The target is a bacterial cyclic nucleotide-binding domain-containing protein. Its site is a set of strands bordered by loops, and the binder is an 80-residue helical minibinder.

Target sequence: MIDMPPPSSLPKADLRGLIAAIAAATSEDSLGNVFQAQQWELVAPYLQPMQLVSGQVLFAQGASDRTLYFVESGSLSVHYEDEKERLRLAIVGPGSLVGEGAFFSHRPRSATVQAGSDARLWALPALRYAELCNRQPALALQLAMAAGAVLAKRLANRRRRIAAT

Starting binder sequence: MDDWLKKLIDQNREALEDYEAAGETPEAKEKVKEKIWFFIMHYFKKAKTDDTDVVLKAAKENFSESRYNIVLEVVKEIKQ

Computed backbone of the complex, before any changes:
């Protein structure tokens, strides 16, 4: 069964909050100015809004889903146990993303992501990313490059070496 | 148990050092408290305990009063 496209009368996804969060973000692992507003309008139909309540698990280590998530508001914890059973933990805030590890590698989630507060996210499921690749390949490439930059910044953080989320 | 408690103290120390280096802003305080909460919960899981008094005693023995008070705030929130 395939999902029906939304009728033309449905409200378009409103990314103004996400765009503002990206512009305001100061963390090293934020997305940065990946898109102009017009480009975000072209990407918006591929994103689905979602809300987490504090404590809710977005995805668990070992899960097979490949969805990429952009953080508009709230805080998320990213955690896993390393080979010495030590808890590795990072906090991801607005203007960044989680889920890039499985998005790129096609392997199970390397960490658990859990809401540290009420949070608003935008989901990009793998099927929707494939559709973006078909319809807007330059934007899909730029989005993947931005997610890759986040991954690279996270790997370079010596004090908090976090596996890809 | 002592090994896991030492790991907890070491990880809390690192988080508290990051908080201090960040300028001890309210935003940094909320971040460090969230990290300490996760480290304490992980300690409880690995050591198979829920004894917050052991955590507080170790924090008092190993940290300055200002660092201890942050751990105490987190423990109070756990008990609620």
């Amino acid at each position: 069964m395939i999902d029906m496209p939304p009728p033309s009368s449905l409200p378009k996804a409103d990314l103004r909050g996400l765009i503002a969060a990206i512009a305001a973000a100061t963390s090293e692992d934020s997305l940065g100015n990946v898109f102009q507003a017009q480009q975000w309008e072209l990407v918006a139909p591929y994103l689905q809004p979602m809300q987490l309540v504090s404590g809710q698990v977005l995805f668990a280590q070992g899960a097979s889903d490949r969805t990429l998530y952009f953080v508009e508001s709230g805080s998320l914890s990213v955690h896993y146990e390393d080979e010495k059973e030590r808890l590795r933990l990072a906090i991801v805030g607005p203007g960044s993303l989680v889920g890039e590890g499985a998005f790129f590698s096609h392997r199970p989630r390397s960490a658990t992501v859990q809401a540290g507060s009420d949070a608003r996210l935008w989901a990009l499921p793998a099927l929707r990313y494939a559709e973006l690749c078909n319809r807007q390949p330059a934007l899909a490439l730029q989005l993947a490059m931005a997610a890759g930059a986040v991954l690279a910044k996270r790997l370079a953080n010596r004090r908090r070496r976090i596996a890809a989320t | 148990m002592d090994d896991w408690l030492k790991k907890l103290i070491d990880q809390n120390r690192e988080a508290l050092e990051d908080y201090e280096a960040a300028g001890e802003t309210p935003e940094a305080k909320e971040k460090v408290k969230e990290k300490i909460w996760f480290f304490i919960m992980h300690y409880f899981k690995k050591a198979k305990t829920d004894d917050t008094d052991v955590v507080l005693k170790a924090a008092k023995e190993n940290f300055s009063e200002s660092r201890y008070n942050i751990v105490l705030e987190v423990v109070k929130e756990i008990k609620q």

The target's strands present Leu87, Leu89 and Ile91 alongside Ser77, His79, Gln114, Glu81, Glu85 and Arg86, while its loops supply Ser75, Gly116, Arg159 and Arg161. All structures here are computed, and each effect comes from comparing predicted interfaces, not from measurement. Every change is made in the binder, on the best design so far, which is initially the starting sequence.

The first mutant changes glutamate 34 to serine, phenylalanine 38 to isoleucine and phenylalanine 39 to tyrosine, all in helix 2. Glu34 hydrogen-bonds to target Ser75, Phe38 lies across target Ser77, His79, Leu89 and Gln114, and Phe39 rests on target Leu87 and Leu89. The predicted classification is affinity-reducing, and the mutant is dropped. It cannot be placed reliably on the target, and no single change can be blamed.

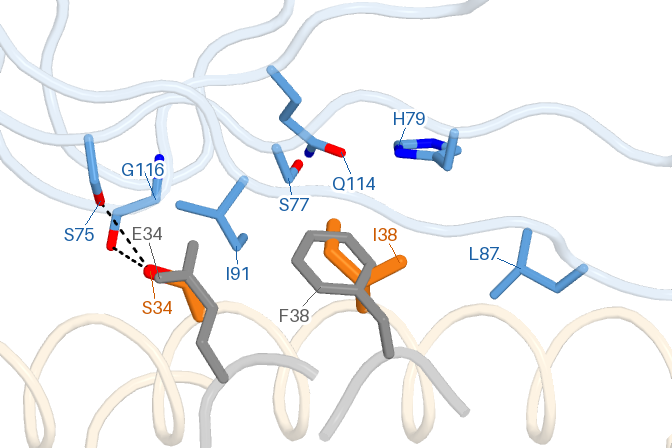
Phenylalanine 38 to isoleucine and glutamate 34 to serine, with old side chains gray, new ones orange and target residues, including Ser75, His79 and Ile91, blue. Here and below, any dashes link polar atoms that lie close in one sampled model; the text counts only contacts that most of the models share.

Next come aspartate 2 to glutamate, aspartate 18 to glutamate and histidine 42 to tyrosine. Asp2 has no stable partner, Asp18 pairs with target Arg159 and Arg160, and His42 hydrogen-bonds to target Glu81 and touches Leu87. There is reason to expect weaker binding, so none is kept. Again the pose is uncertain. Two changes preserve charge, making the tyrosine a suspect, though it is not isolated.

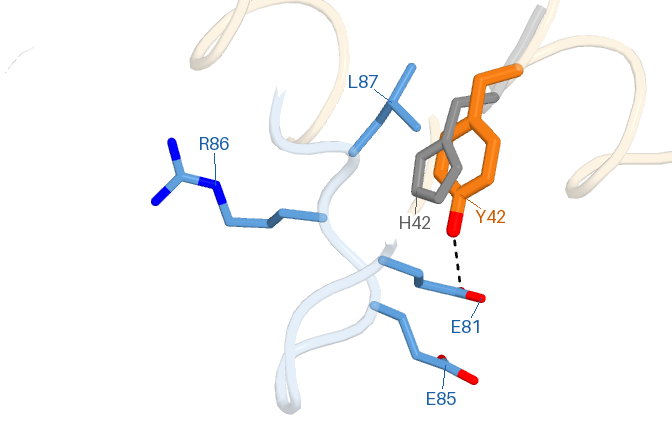
Histidine 42 to tyrosine beside target Glu81, Glu85, Arg86 and Leu87.

Phenylalanine 38 to methionine replaces the ring lying over target Ser77, His79, Leu89 and Gln114. This variant is predicted to gain affinity and becomes the best design so far. Met38 touches only target His79 and Leu89. A flexible side chain may settle there more easily, but the contacts alone do not explain the gain.

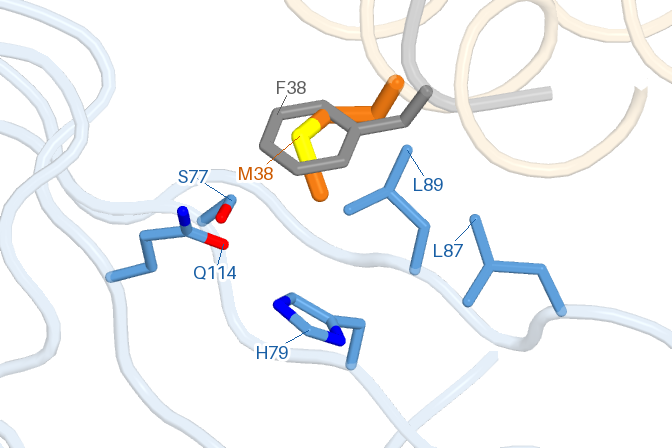
Phenylalanine 38 to methionine near target Ser77, His79, Leu89 and Gln114.

Methionine 38 to phenylalanine is combined with histidine 42 to tyrosine, altering the residues against target His79 and Leu89 and against Glu81 and Leu87, respectively. The computed verdict is strongly detrimental, and Met38 and His42 stay. No dependable pose emerges. This mutant differs from the starting design only by Tyr42, which suggests that the longer ring fits poorly beside target Glu81.

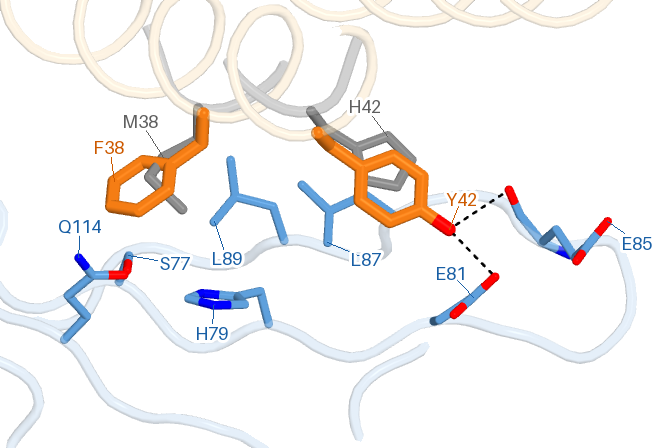
Methionine 38 to phenylalanine and histidine 42 to tyrosine near target His79, Glu81, Leu87 and Leu89.

Glutamine 11 to aspartate, in helix 1, replaces a hydrogen-bond partner of the target's Leu87 backbone. The change is classified as affinity-enhancing in the prediction and is carried forward. Asp11 forms a salt bridge with target Arg86, and binder His42 gains a hydrogen bond to the target's Glu85 backbone. Matching the arginine's charge probably outweighs the lost bond.

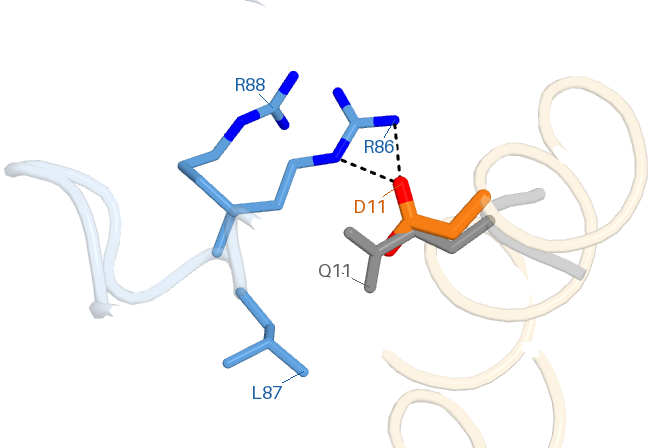
Glutamine 11 to aspartate beside target Arg86, Leu87 and Arg88.

Phenylalanine 39 to tyrosine adds a hydroxyl to the ring on target Leu87 and Leu89. Binding is expected to be neither stronger nor weaker, and Phe39 stays. Tyrosine covers the same leucines, so the ring seems to be what matters. Binder Lys45 also picks up a salt bridge to target Glu81, without evident benefit.

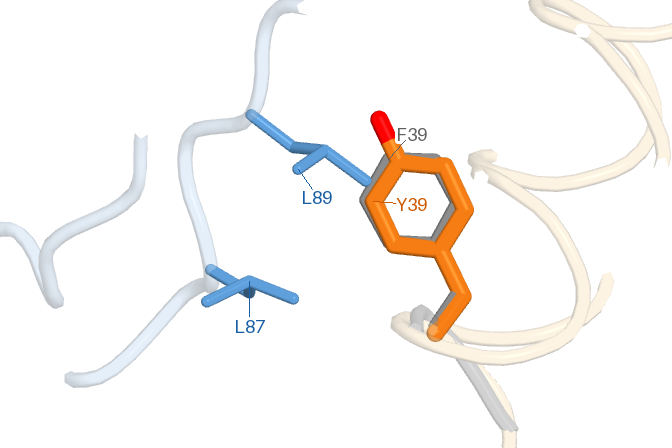
Phenylalanine 39 to tyrosine over target Leu87 and Leu89.

Lysine 35 to arginine alters a helix 2 residue that leans on target Leu89 and Ile91, close to the like-charged Arg160. The variant loses affinity in the model and is discarded. Arg35 touches the same hydrophobic pair, so the contacts leave the loss unexplained, although its bulkier tip may be harder to accommodate.

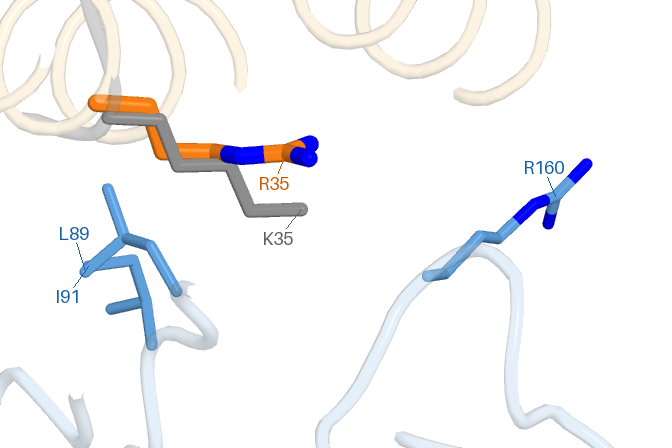
Lysine 35 to arginine near target Leu89, Ile91 and Arg160.

Lysine 7 to isoleucine affects a helix 1 residue that only grazes target Lys84 and Arg86. The predicted verdict is beneficial, making this the best design so far. Ile7 sits against target Arg86, and binder Lys45 pairs with target Glu81. The change likely helps by removing a positive charge near basic residues and offering a nonpolar surface to the arginine's stem.

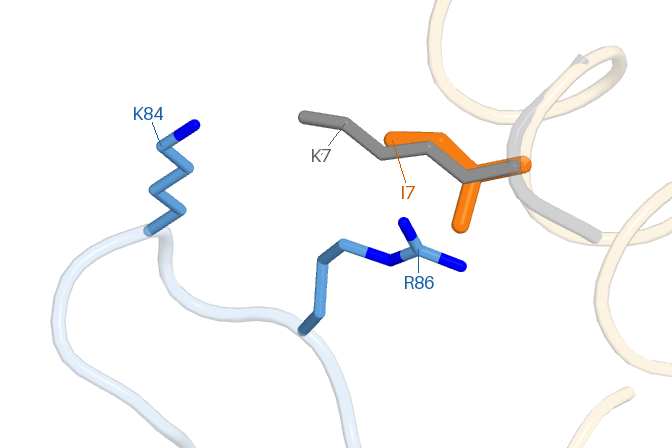
Lysine 7 to isoleucine beside target Lys84 and Arg86.

Glutamate 34 to methionine is paired with phenylalanine 39 to tyrosine. Glu34 bonds to target Ser75 and lies on Ile91 and Gly116, while Phe39 covers target Leu87 and Leu89. The computed classification is affinity-enhancing, and both are kept. Met34 lies against all three of the glutamate's partners, Tyr39 retains the leucines, and binder Asp11 gains a salt bridge to target Arg161. Since Tyr39 alone made no difference earlier, the likelier cause is a nonpolar side chain meeting target Ile91.

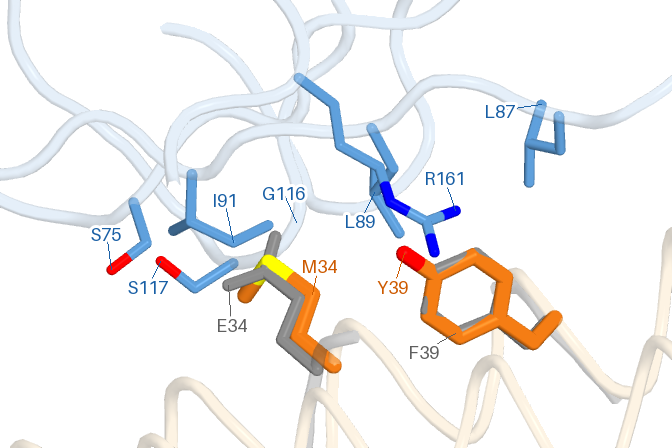
Glutamate 34 to methionine and phenylalanine 39 to tyrosine near target Ser75, Leu87, Leu89, Ile91 and Arg161.

Lysine 35 to alanine trims the side chain resting on target Leu89 and Ile91. There is reason to expect essentially unchanged binding, and Lys35 remains. Alanine hardly reaches either residue, suggesting that the lysine's packing adds little overall.

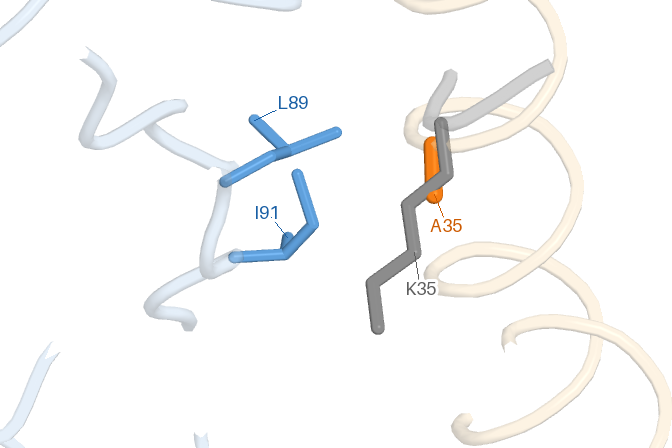
Lysine 35 to alanine near target Leu89 and Ile91.

Lysine 45 to asparagine and lysine 46 to asparagine alter two helix 2 residues. Both form salt bridges with target Glu81, and Lys46 also with Glu85. The variant is predicted to lose much affinity and is dropped. Its position on the target becomes uncertain, plausibly because this acidic patch loses both positive partners at once.

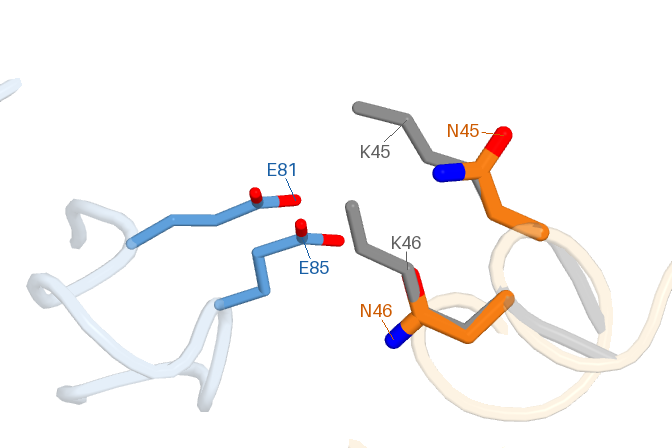
Lysines 45 and 46 to asparagine, laid onto the earlier design's pose, near target Glu81 and Glu85.

Methionine 38 to phenylalanine returns, now with valine 55 to leucine in helix 3. Met38 touches target His79 and Leu89, while Val55 has no lasting target contact. The modelled verdict is inconsequential, and neither is adopted. Phe38 additionally reaches target Ser77, Gln114 and Gly116, and Leu55 stays off the interface. Broader contact brings no evident gain, and methionine's earlier advantage may depend on the surrounding sequence.

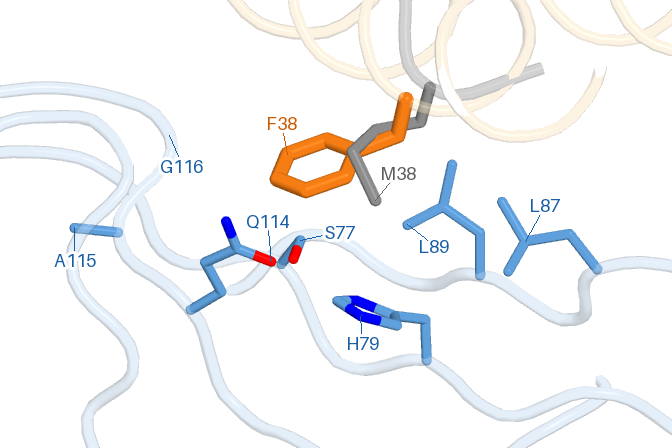
Methionine 38 to phenylalanine near target Ser77, His79, Leu89, Gln114 and Gly116.

Another mutant combines methionine 34 to isoleucine, lysine 46 to histidine and glutamate 77 to lysine. Met34 touches target Ser75, Ile91 and Gly116, Lys46 pairs with target Glu81 and Glu85, and binder Glu77, in helix 4, has no regular partner. The prediction classes it as affinity-enhancing, and all three are carried forward. Ile34 keeps target Ile91 and Gly116, and Lys77 remains unengaged. His46 lies against both target glutamates and hydrogen-bonds to Glu81, while binder His42 loses that bond. Credit cannot be divided, but position 46 apparently does not need a salt bridge.

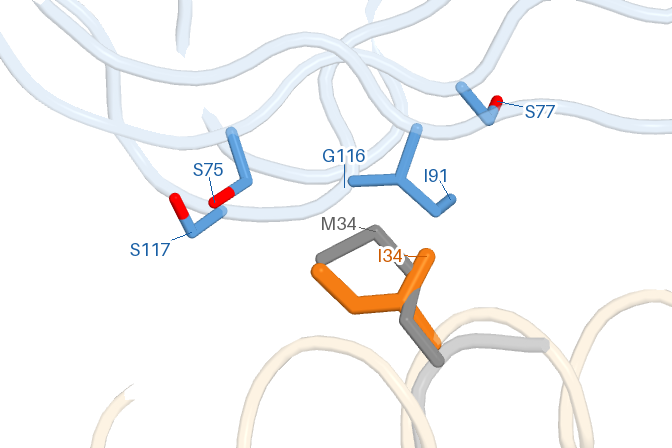
Methionine 34 to isoleucine near target Ser75, Ile91 and Gly116.

Glutamate 30 to aspartate shortens a helix 2 residue that just brushes target Ser75 and Ser117. Binding is expected to stay about the same, and Glu30 is retained. Asp30 makes no consistent contact, so this position is probably peripheral.

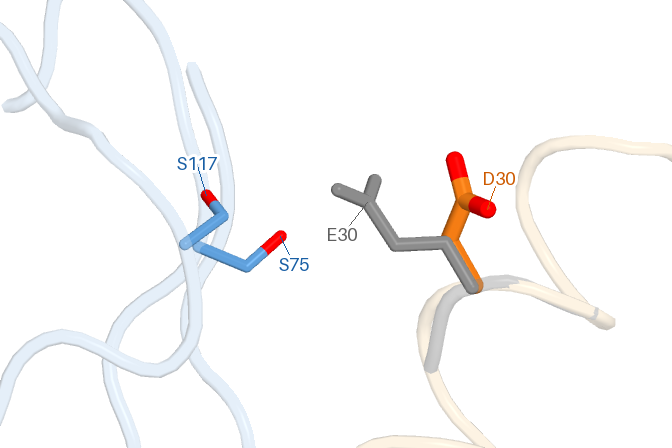
Glutamate 30 to aspartate near target Ser75 and Ser117.

Tryptophan 4 to methionine replaces the helix 1 ring lying against target Glu85. The variant loses predicted affinity, so Trp4 stays. Met4 holds no contact with the target, although binder His42 regains its bond to target Glu81. The broad indole is probably needed to span the gap.

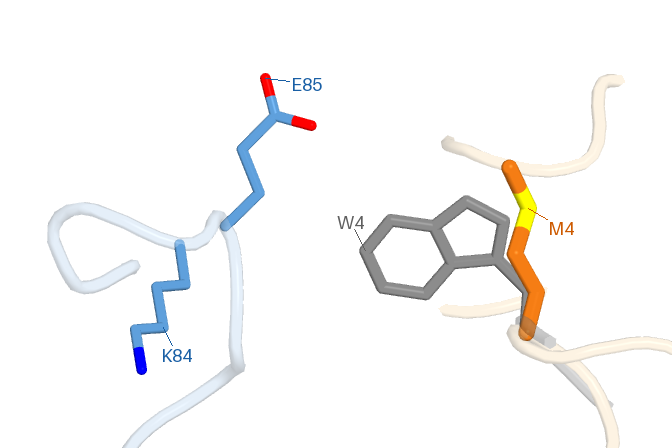
Tryptophan 4 to methionine near target Lys84 and Glu85.

Lysine 45 to glutamate reverses the charge of a residue paired with target Glu81. The computed verdict is detrimental, and Lys45 stays. Glu45 puts two acids close together, and the likely repulsion, with the lost salt bridge, is not offset by binder His42 bonding to target Glu81 again.

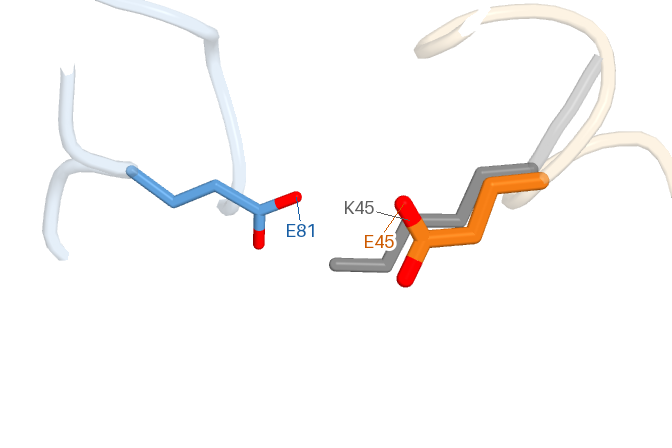
Lysine 45 to glutamate beside target Glu81.

Glutamate 14 to arginine reverses a helix 1 charge paired with target Arg161. The predicted classification is affinity-neutral, and Glu14 is retained. Arg14 sits near the like-charged target Arg86 and Arg161. The contacts do not explain this tolerance, though long, flexible side chains may simply avoid one another.

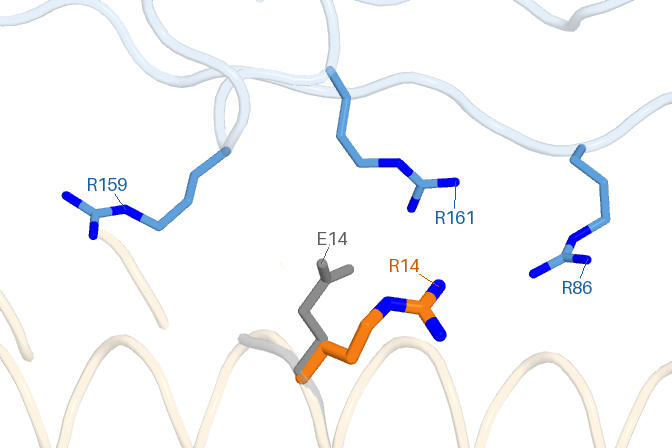
Glutamate 14 to arginine near target Arg86, Arg159 and Arg161.

Isoleucine 7 to methionine accompanies histidine 46 to tyrosine. Ile7 rests on target Arg86, while His46 bonds to target Glu81 and touches Glu85. There is reason to expect weaker binding, and neither is kept. Both replacements preserve these contacts, so the cause is unclear and could lie with either change.

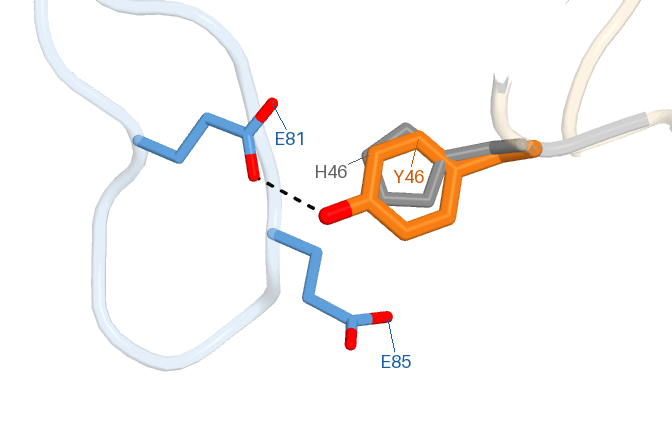
Histidine 46 to tyrosine beside target Glu81 and Glu85.

The best design overall carries Ile7, Asp11, Ile34, Met38, Tyr39, His46 and Lys77. It is predicted to bind far better than the start, with a confidently modelled interface in which Tyr39 also hydrogen-bonds to target Arg161.

Final binder sequence: MDDWLKILIDDNREALEDYEAAGETPEAKEKVKIKIWMYIMHYFKHAKTDDTDVVLKAAKENFSESRYNIVLEVVKKIKQ

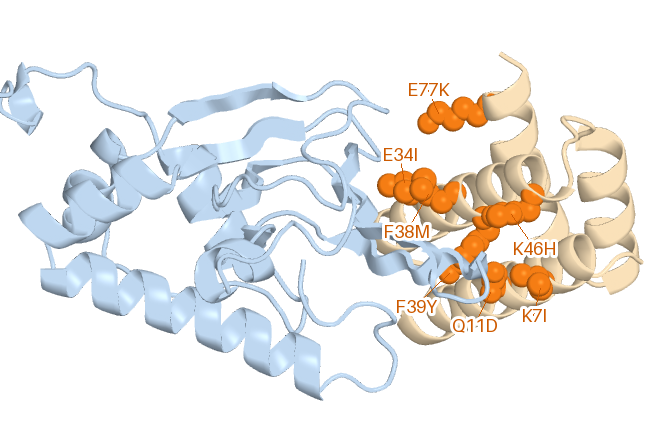
The final complex, with the target pale blue, the binder pale orange and side chains that differ from the start as orange spheres.

The predictions favor nonpolar binder side chains over the target's Leu87, Leu89 and Ile91: isoleucine or methionine at 34, methionine at 38 (phenylalanine is tolerated) and an aromatic ring at 39. Toward the target's arginines, they favor aspartate at binder position 11 and isoleucine at 7. Asp18 supplies a further salt bridge that is never tested alone, while the charge at 14 seems unimportant. Around target Glu81 and Glu85, they favor tryptophan at binder position 4, histidine at 42, lysine at 45 and histidine or lysine at 46. They argue against tyrosine at 42, arginine at 35, methionine at 4, an acid at 45 and replacing the lysines at 45 and 46 together with asparagine.